# Mutating a minibinder against PRELI domain containing protein 3A

The target was PRELI domain containing protein 3A, isoform X1.

Target sequence: MLLLSHWLGTTVLLGYFKLRVGPKLSSTCHPWDTVIKAAMRKYPNPMNPCVVGVDVVDRNLDPQGRLHSQRLLCTEWGLPSLVRAILGTNRTLTYIKEHSVVDPIEKKMVLCSTNISLTNLVSVDERLVYTPHPENPEETVLTQEAIITVKGVSLSSYLEGLMASTISSNARKGWDAIEWIIQNSESTVS

Starting binder: DDDNDDLLLILYLLAVEALVRRYKEDGGDNEEEARKKFNALLKDAPPEFRGPLTRFFEKLMKED

Backbone model:
Amino acid sequence: MLLLSHWLGTTVLLGYFKLRVGPKLSSTCHPWDTVIKAAMRKYPNPMNPCVVGVDVVDRNLDPQGRLHSQRLLCTEWGLPSLVRAILGTNRTLTYIKEHSVVDPIEKKMVLCSTNISLTNLVSVDERLVYTPHPENPEETVLTQEAIITVKGVSLSSYLEGLMASTISSNARKGWDAIEWIIQNSESTVS
Amino acid sequence: DDDNDDLLLILYLLAVEALVRRYKEDGGDNEEEARKKFNALLKDAPPEFRGPLTRFFEKLMKED
């Protein structure tokens, strides 16, 4: 993996490492239809206060009846001036491109995302797959994996250990956001 | 969504790495100043990042 990324290179790519994280499974006690509807309108929510904008750039049905959506997420983390100075960036906003495909026949939603800001420092490519639980249609399973591209042996080595132990907490936060959306759409229905 | 949290954490980790690298490139003479800068960075970080950031900082400070 790391050698392969280095090998693809030119000398300009020296020191860049790709880390594969996952796949990791998690689930929630809501049917698939409910979960994907919430995922489509996930922002804003209190678990992701830094997401300040979501733009649905494109949405269309393909000939097989699958719904394709392209979203652009804008985040404002408020990176402190010290962090920005250390990293050598003036950016206070970052952008993430999202492509999702909902297949209502196979009951499968695939969501792929990548940051398009700060790619000189880091790239995070994520793939999320939402499917019904194979034994319980009232539950939904999320399969999550990512490829992280960073520079430096120390950081890449630390991330391998860290991501193996912390991806569960990130999945839980994502599920908490979904749950909040579900509960608040029910309370706002009249 | 996970991209946002992962990206932010990695940006903070990159900042920690850069901070320690500069300290070591300066000869490693002023650990107190490096720790003050790290603590300043940590102060504004999301609480959930403080553990991972501290462990990385200490790991890097111990490396030669």

All structures and outcomes here are model predictions, and none was tested experimentally.

Step 1. Computationally, the binder carrying L11I/L14W bound far less favorably than its parent, the starting design. In the binder's first helix, Leu11 had rested against target Trp77, Leu87 and Leu118, and Leu14 against target Leu121 and Leu155. The variant could not be placed reliably. Branching near the backbone or a bulky indole may have spoiled this hydrophobic fit.

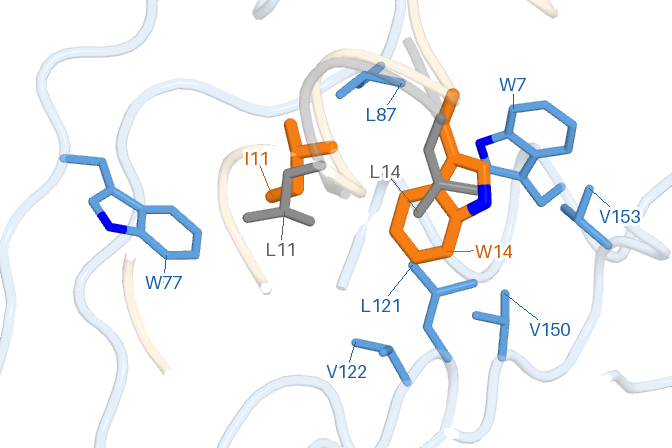
L11I/L14W near target Trp77, Leu87, Leu121 and Val122, with old side chains gray, new ones orange and target residues blue. Each close-up shows one of several predicted models, with close polar atoms joined by dashes; the text goes by what most predictions agree on, which may be fewer bonds.

Step 2. With D2N/L8M in place, predicted binding rose, and this variant became the parent. In the binder's N-terminal loop, residue 2 left target Asn170 and hydrogen-bonded to Ser113, Val124 and Glu126. Binder Met8 kept leucine's contacts with target Trp77 and Leu79. A less acidic loop may have settled more easily beside the acidic Glu126, though neither mutation was tried alone.

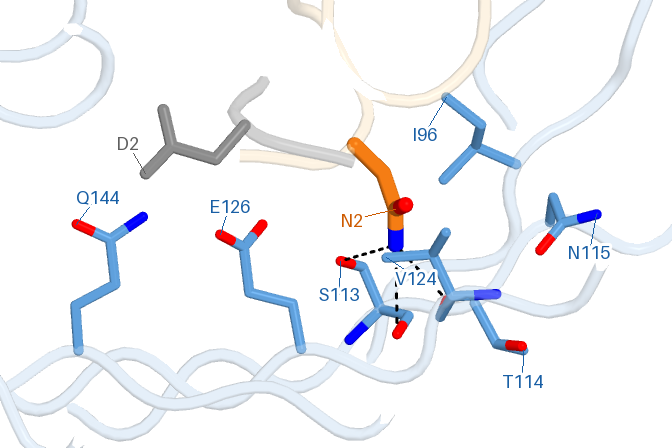
D2N near target Ile96, Ser113, Val124 and Glu126.

Step 3. In the D3W/L13I variant, the modeled interaction was weaker than in the parent. Binder Asp3 had formed a salt bridge with target Lys42 and hydrogen bonds with Tyr43 and Asn48, whereas tryptophan lay against the strands around Ile96 and Val124. The binder shifted, and its residue 13 traded target Leu155 and Tyr158 for Leu159 and Met163. The new packing apparently did not repay these losses.

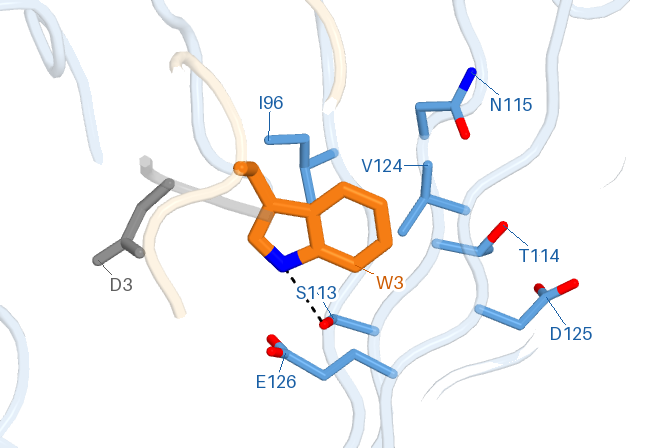
D3W near target Ile96, Ser113, Asn115 and Val124.

Step 4. Modeled next was D1S/A18I, which appeared to enhance binding and became the parent. Binder Ser1 gave up a salt bridge with target Lys42 but also removed a negative charge near Glu126. In the first helix, binder Ile18 packed against target Ile86, which alanine had only grazed. Less repulsion and fuller hydrophobic contact could both have helped.

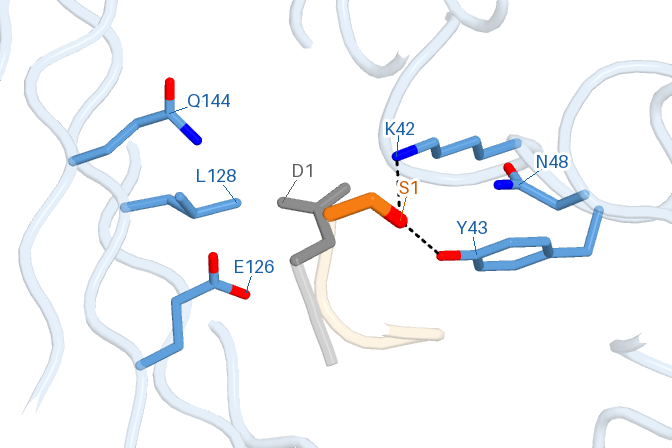
D1S near target Lys42, Tyr43, Glu126 and Gln144.

Step 5. Carrying N2Y/M8I, the binder formed a predicted interaction that roughly matched the parent's, so the parent stayed. Binder Asn2, by now hydrogen-bonded to target Tyr43, gave way to a ring lying against Ile96 and Val124. Binder Ile8 kept target Trp77 but lost Leu79. Either both positions were tolerant or their effects canceled.

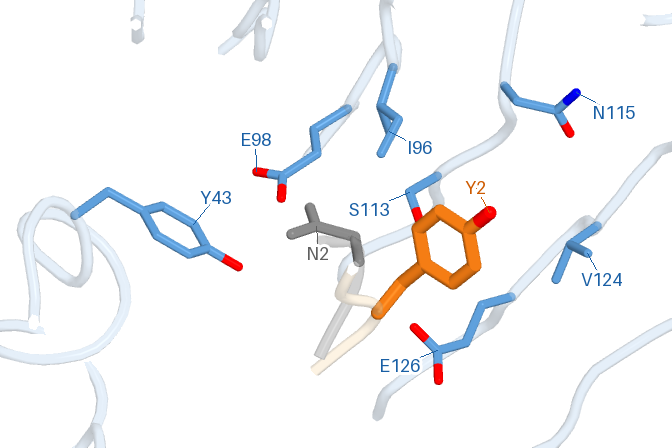
N2Y near target Tyr43, Ile96, Val124 and Glu126.

Step 6. Computationally, N2D/L19K bound less favorably than the parent and was dropped. Binder residue 2 lost its hydrogen bond to target Tyr43 and returned to Asn170. Binder Lys19 touched target Ile86 more than leucine had, but brought a charge toward a hydrophobic surface. The result fitted a preference for a neutral residue 2, although the lysine could also have been responsible.

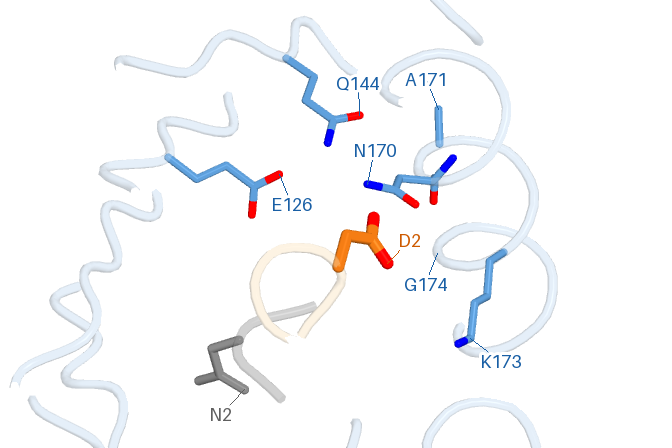
N2D near target Glu126, Asn170 and Lys173, with the old binder laid onto the new pose.

Step 7. With L7F/A34L in place, predicted binding rose, making this the parent. Binder Phe7, in the first helix, kept leucine's contacts with target Asn115 and Val122 and lost Trp77. Residue 34, in the binder's second helix, had no lasting target contact in either form. The contacts did not explain the gain; a snugger ring or a steadier binder fold was possible.

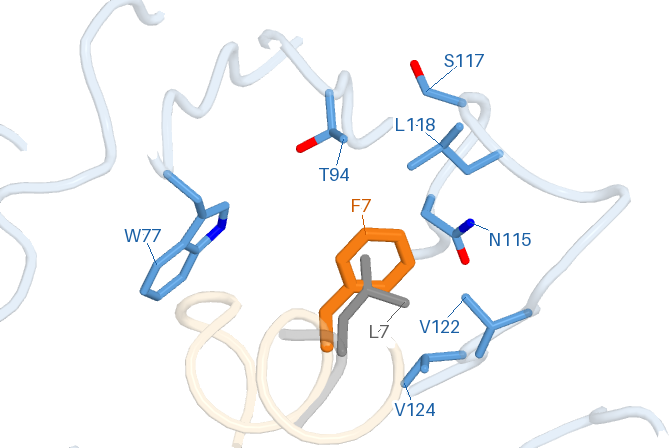
L7F near target Trp77, Asn115, Leu118 and Val122.

Step 8. In the L11F/F56N variant, modeled binding was far weaker than in the parent. Binder Phe11 added target Trp77 and Leu79 to leucine's partners, but the pose moved, and binder Phe7 and Ile10 both lost target Val122. In the binder's third helix, Phe56 had covered target Ser154, Leu155 and Tyr158, while asparagine offered only a hydrogen bond to Ser156. Crowding at one site or lost hydrophobic cover at the other could have displaced the binder.

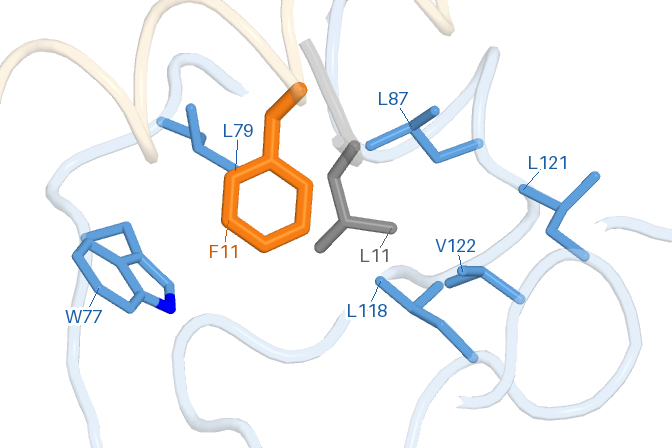
L11F near target Trp77, Leu79, Leu87 and Leu118.

Step 9. The next model, P52S/F56L, appeared to impair binding severely. Binder Pro52 had touched target Leu162 and made a backbone hydrogen bond to Tyr158; serine bonded to Thr166 instead. Binder Leu56 only brushed target Tyr158 and Leu162, and binder Leu13 lost target Leu155 and Tyr158. Together with step 8, this suggested that the aromatic ring at position 56 helped seat the binder, though it was never replaced alone.

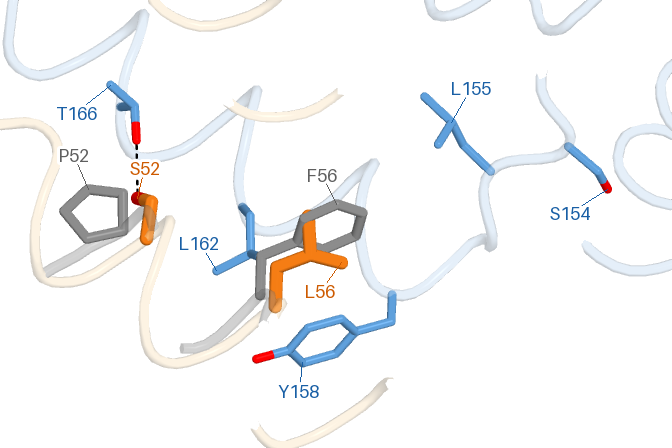
P52S/F56L near target Ser154, Leu155, Tyr158, Leu162 and Thr166.

Step 10. Carrying D3S/N4M, the binder was predicted to hold the target about as well as the parent, which was retained. Both original loop residues had made only glancing contact. Binder Ser3 hydrogen-bonded to target Glu126, and binder Met4 nestled against target Tyr43, Val51 and Ile96. These additions brought no clear benefit, perhaps because fixing a mobile loop in place costs entropy.

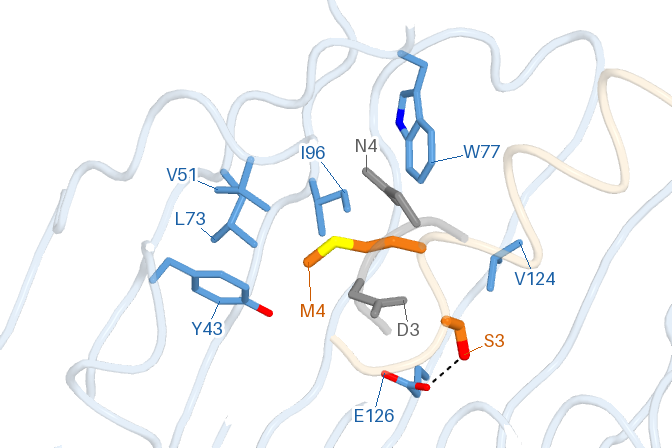
D3S/N4M near target Tyr43, Val51, Ile96 and Glu126.

Step 11. Computationally, F7W/D44V bound far less favorably than the parent. Binder Trp7 reached target Trp77, Thr94, Leu118 and Val124 and kept Asn115, but lost Val122. In the second helix, binder Val44 touched target Pro80 as aspartate had, while binder Leu41 lost target Val83. The indole may have been too large, or valine, a poor helix former, may have disturbed its helix.

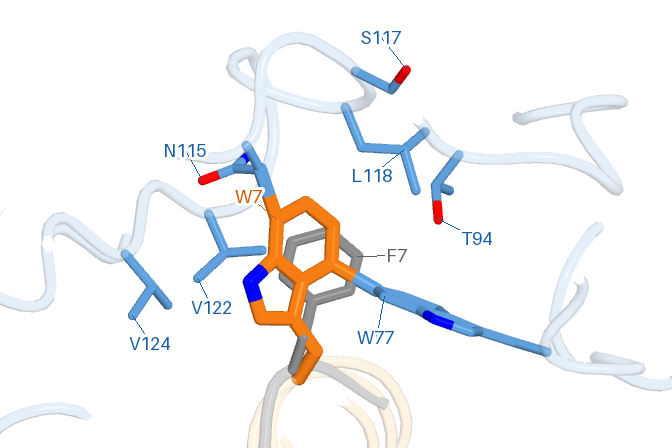
F7W near target Trp77, Thr94, Asn115, Val122 and Val124.

Step 12. With N4H/K59V in place, predicted binding fell below the parent's. Binder His4 leaned on target Thr75 and Trp77, which asparagine had hardly reached. In the third helix, binder Val59 lost lysine's faint contact with target Ser154 and Tyr158. These small changes did not account for the decline, although valine may again have suited a helix poorly.

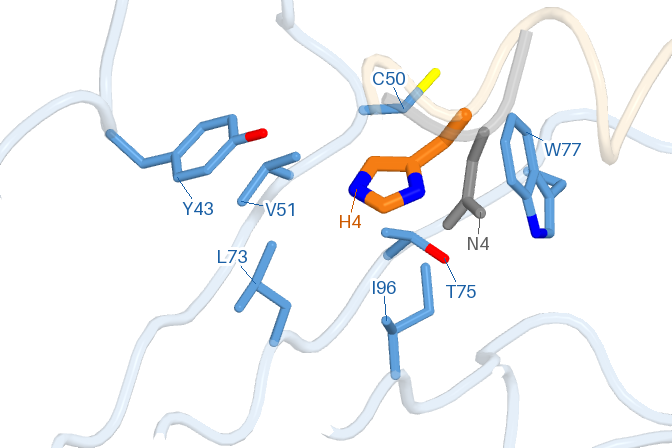
N4H near target Cys50, Thr75 and Trp77.

Step 13. In the N4Y/A15R variant, modeled binding was much weaker than in the parent, and no dependable pose emerged. Binder Asn4 had been peripheral, but binder Ala15 had sat against target Ile86 and Leu87. A long, charged arginine probably fitted that hydrophobic spot badly, though the tyrosine could have contributed.

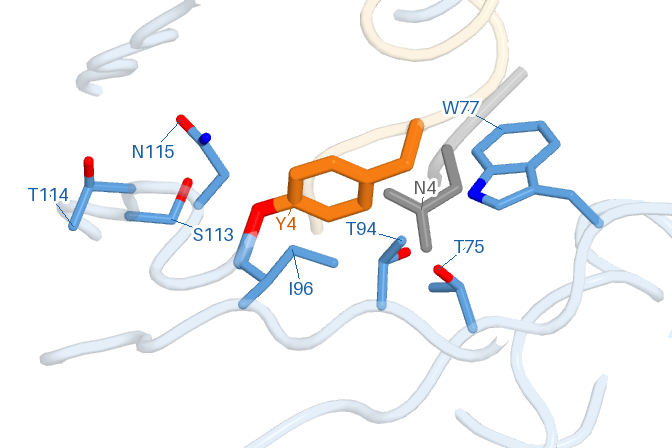
N4Y near target Thr75, Trp77, Thr94 and Ile96.

Step 14. Another model, D3N/A15G, appeared to impair binding sharply relative to the parent. Binder Asn3 gained contact with target Val124 and Glu126, while binder Gly15 nearly lost target Ile86 and Leu87. Glycine removes the methyl group and tends to loosen helices. With step 13, this pointed to a need for a small hydrophobic side chain at position 15.

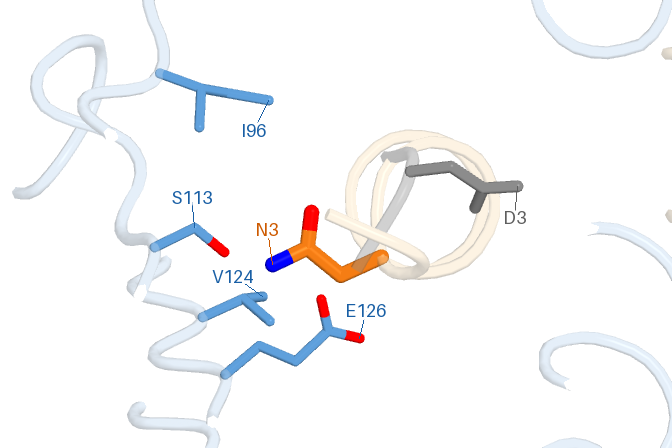
D3N near target Ile96, Ser113, Val124 and Glu126, with the old binder laid onto the new pose.

Step 15. Carrying D6E/L41F, the binder formed a weaker predicted interaction than the parent, which remained. Binder Asp6 had only skimmed target Met163 and Asn170; the longer glutamate hydrogen-bonded to Asn170 but brought its charge near Glu126. Binder Phe41 added target Ile86 to leucine's contact with Val83. Charge repulsion or an oversized ring may have outweighed the additions.

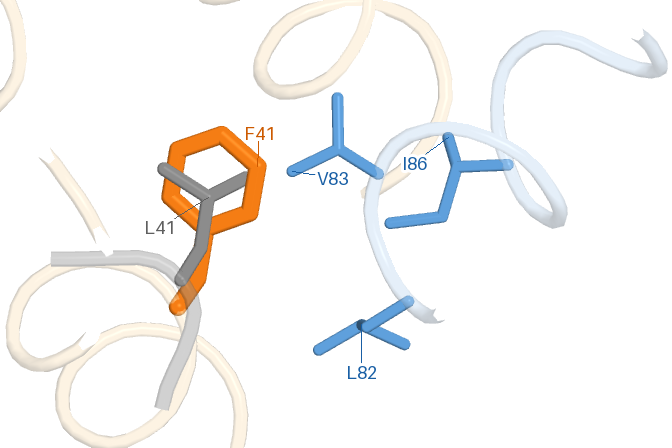
L41F near target Leu82, Val83 and Ile86.

The best design overall came from step 7 and carried D1S/D2N/L7F/L8M/A18I/A34L. It had a confidently modeled interface and was predicted to bind far better than the starting design.

Final binder: SNDNDDFMLILYLLAVEILVRRYKEDGGDNEEELRKKFNALLKDAPPEFRGPLTRFFEKLMKED

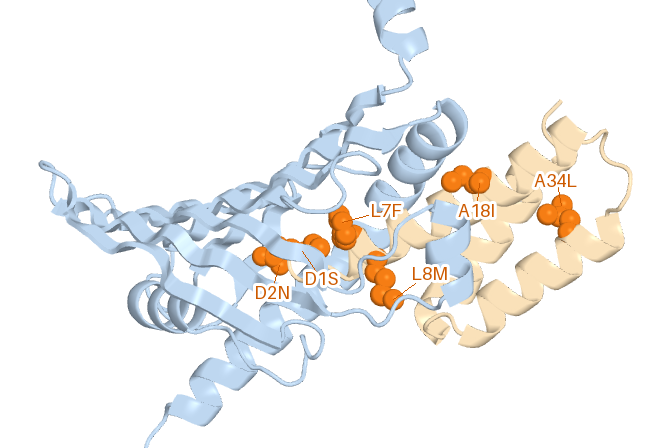
The whole final complex, with the target pale blue, the binder pale orange and side chains that differ from the start as orange spheres.

Because mutations came in pairs, preferences at single positions remained inferences. The predictions favored a hydrophobic face on the binder's first helix: Phe7 and Ile10 against target Val122, Leu11 and Leu14 against target Leu87 and nearby leucines, Leu13 against target Leu155 and Tyr158, and small Ala15 and larger Ile18 against target Ile86 and Leu87. Binder Leu41 on target Val83, and binder Pro52 and Phe56 around target Tyr158, supported this face. At the edge, binder Asp5 paired with target Lys173, and neutral residues were favored at positions 1 and 2.

The models argued against adding negative charge near target Glu126, putting tryptophan at binder positions 7 or 14, replacing Leu11 or Ala15, or losing the ring at position 56. They favored side chains that preserved the hydrophobic fit over those that merely touched more of the target.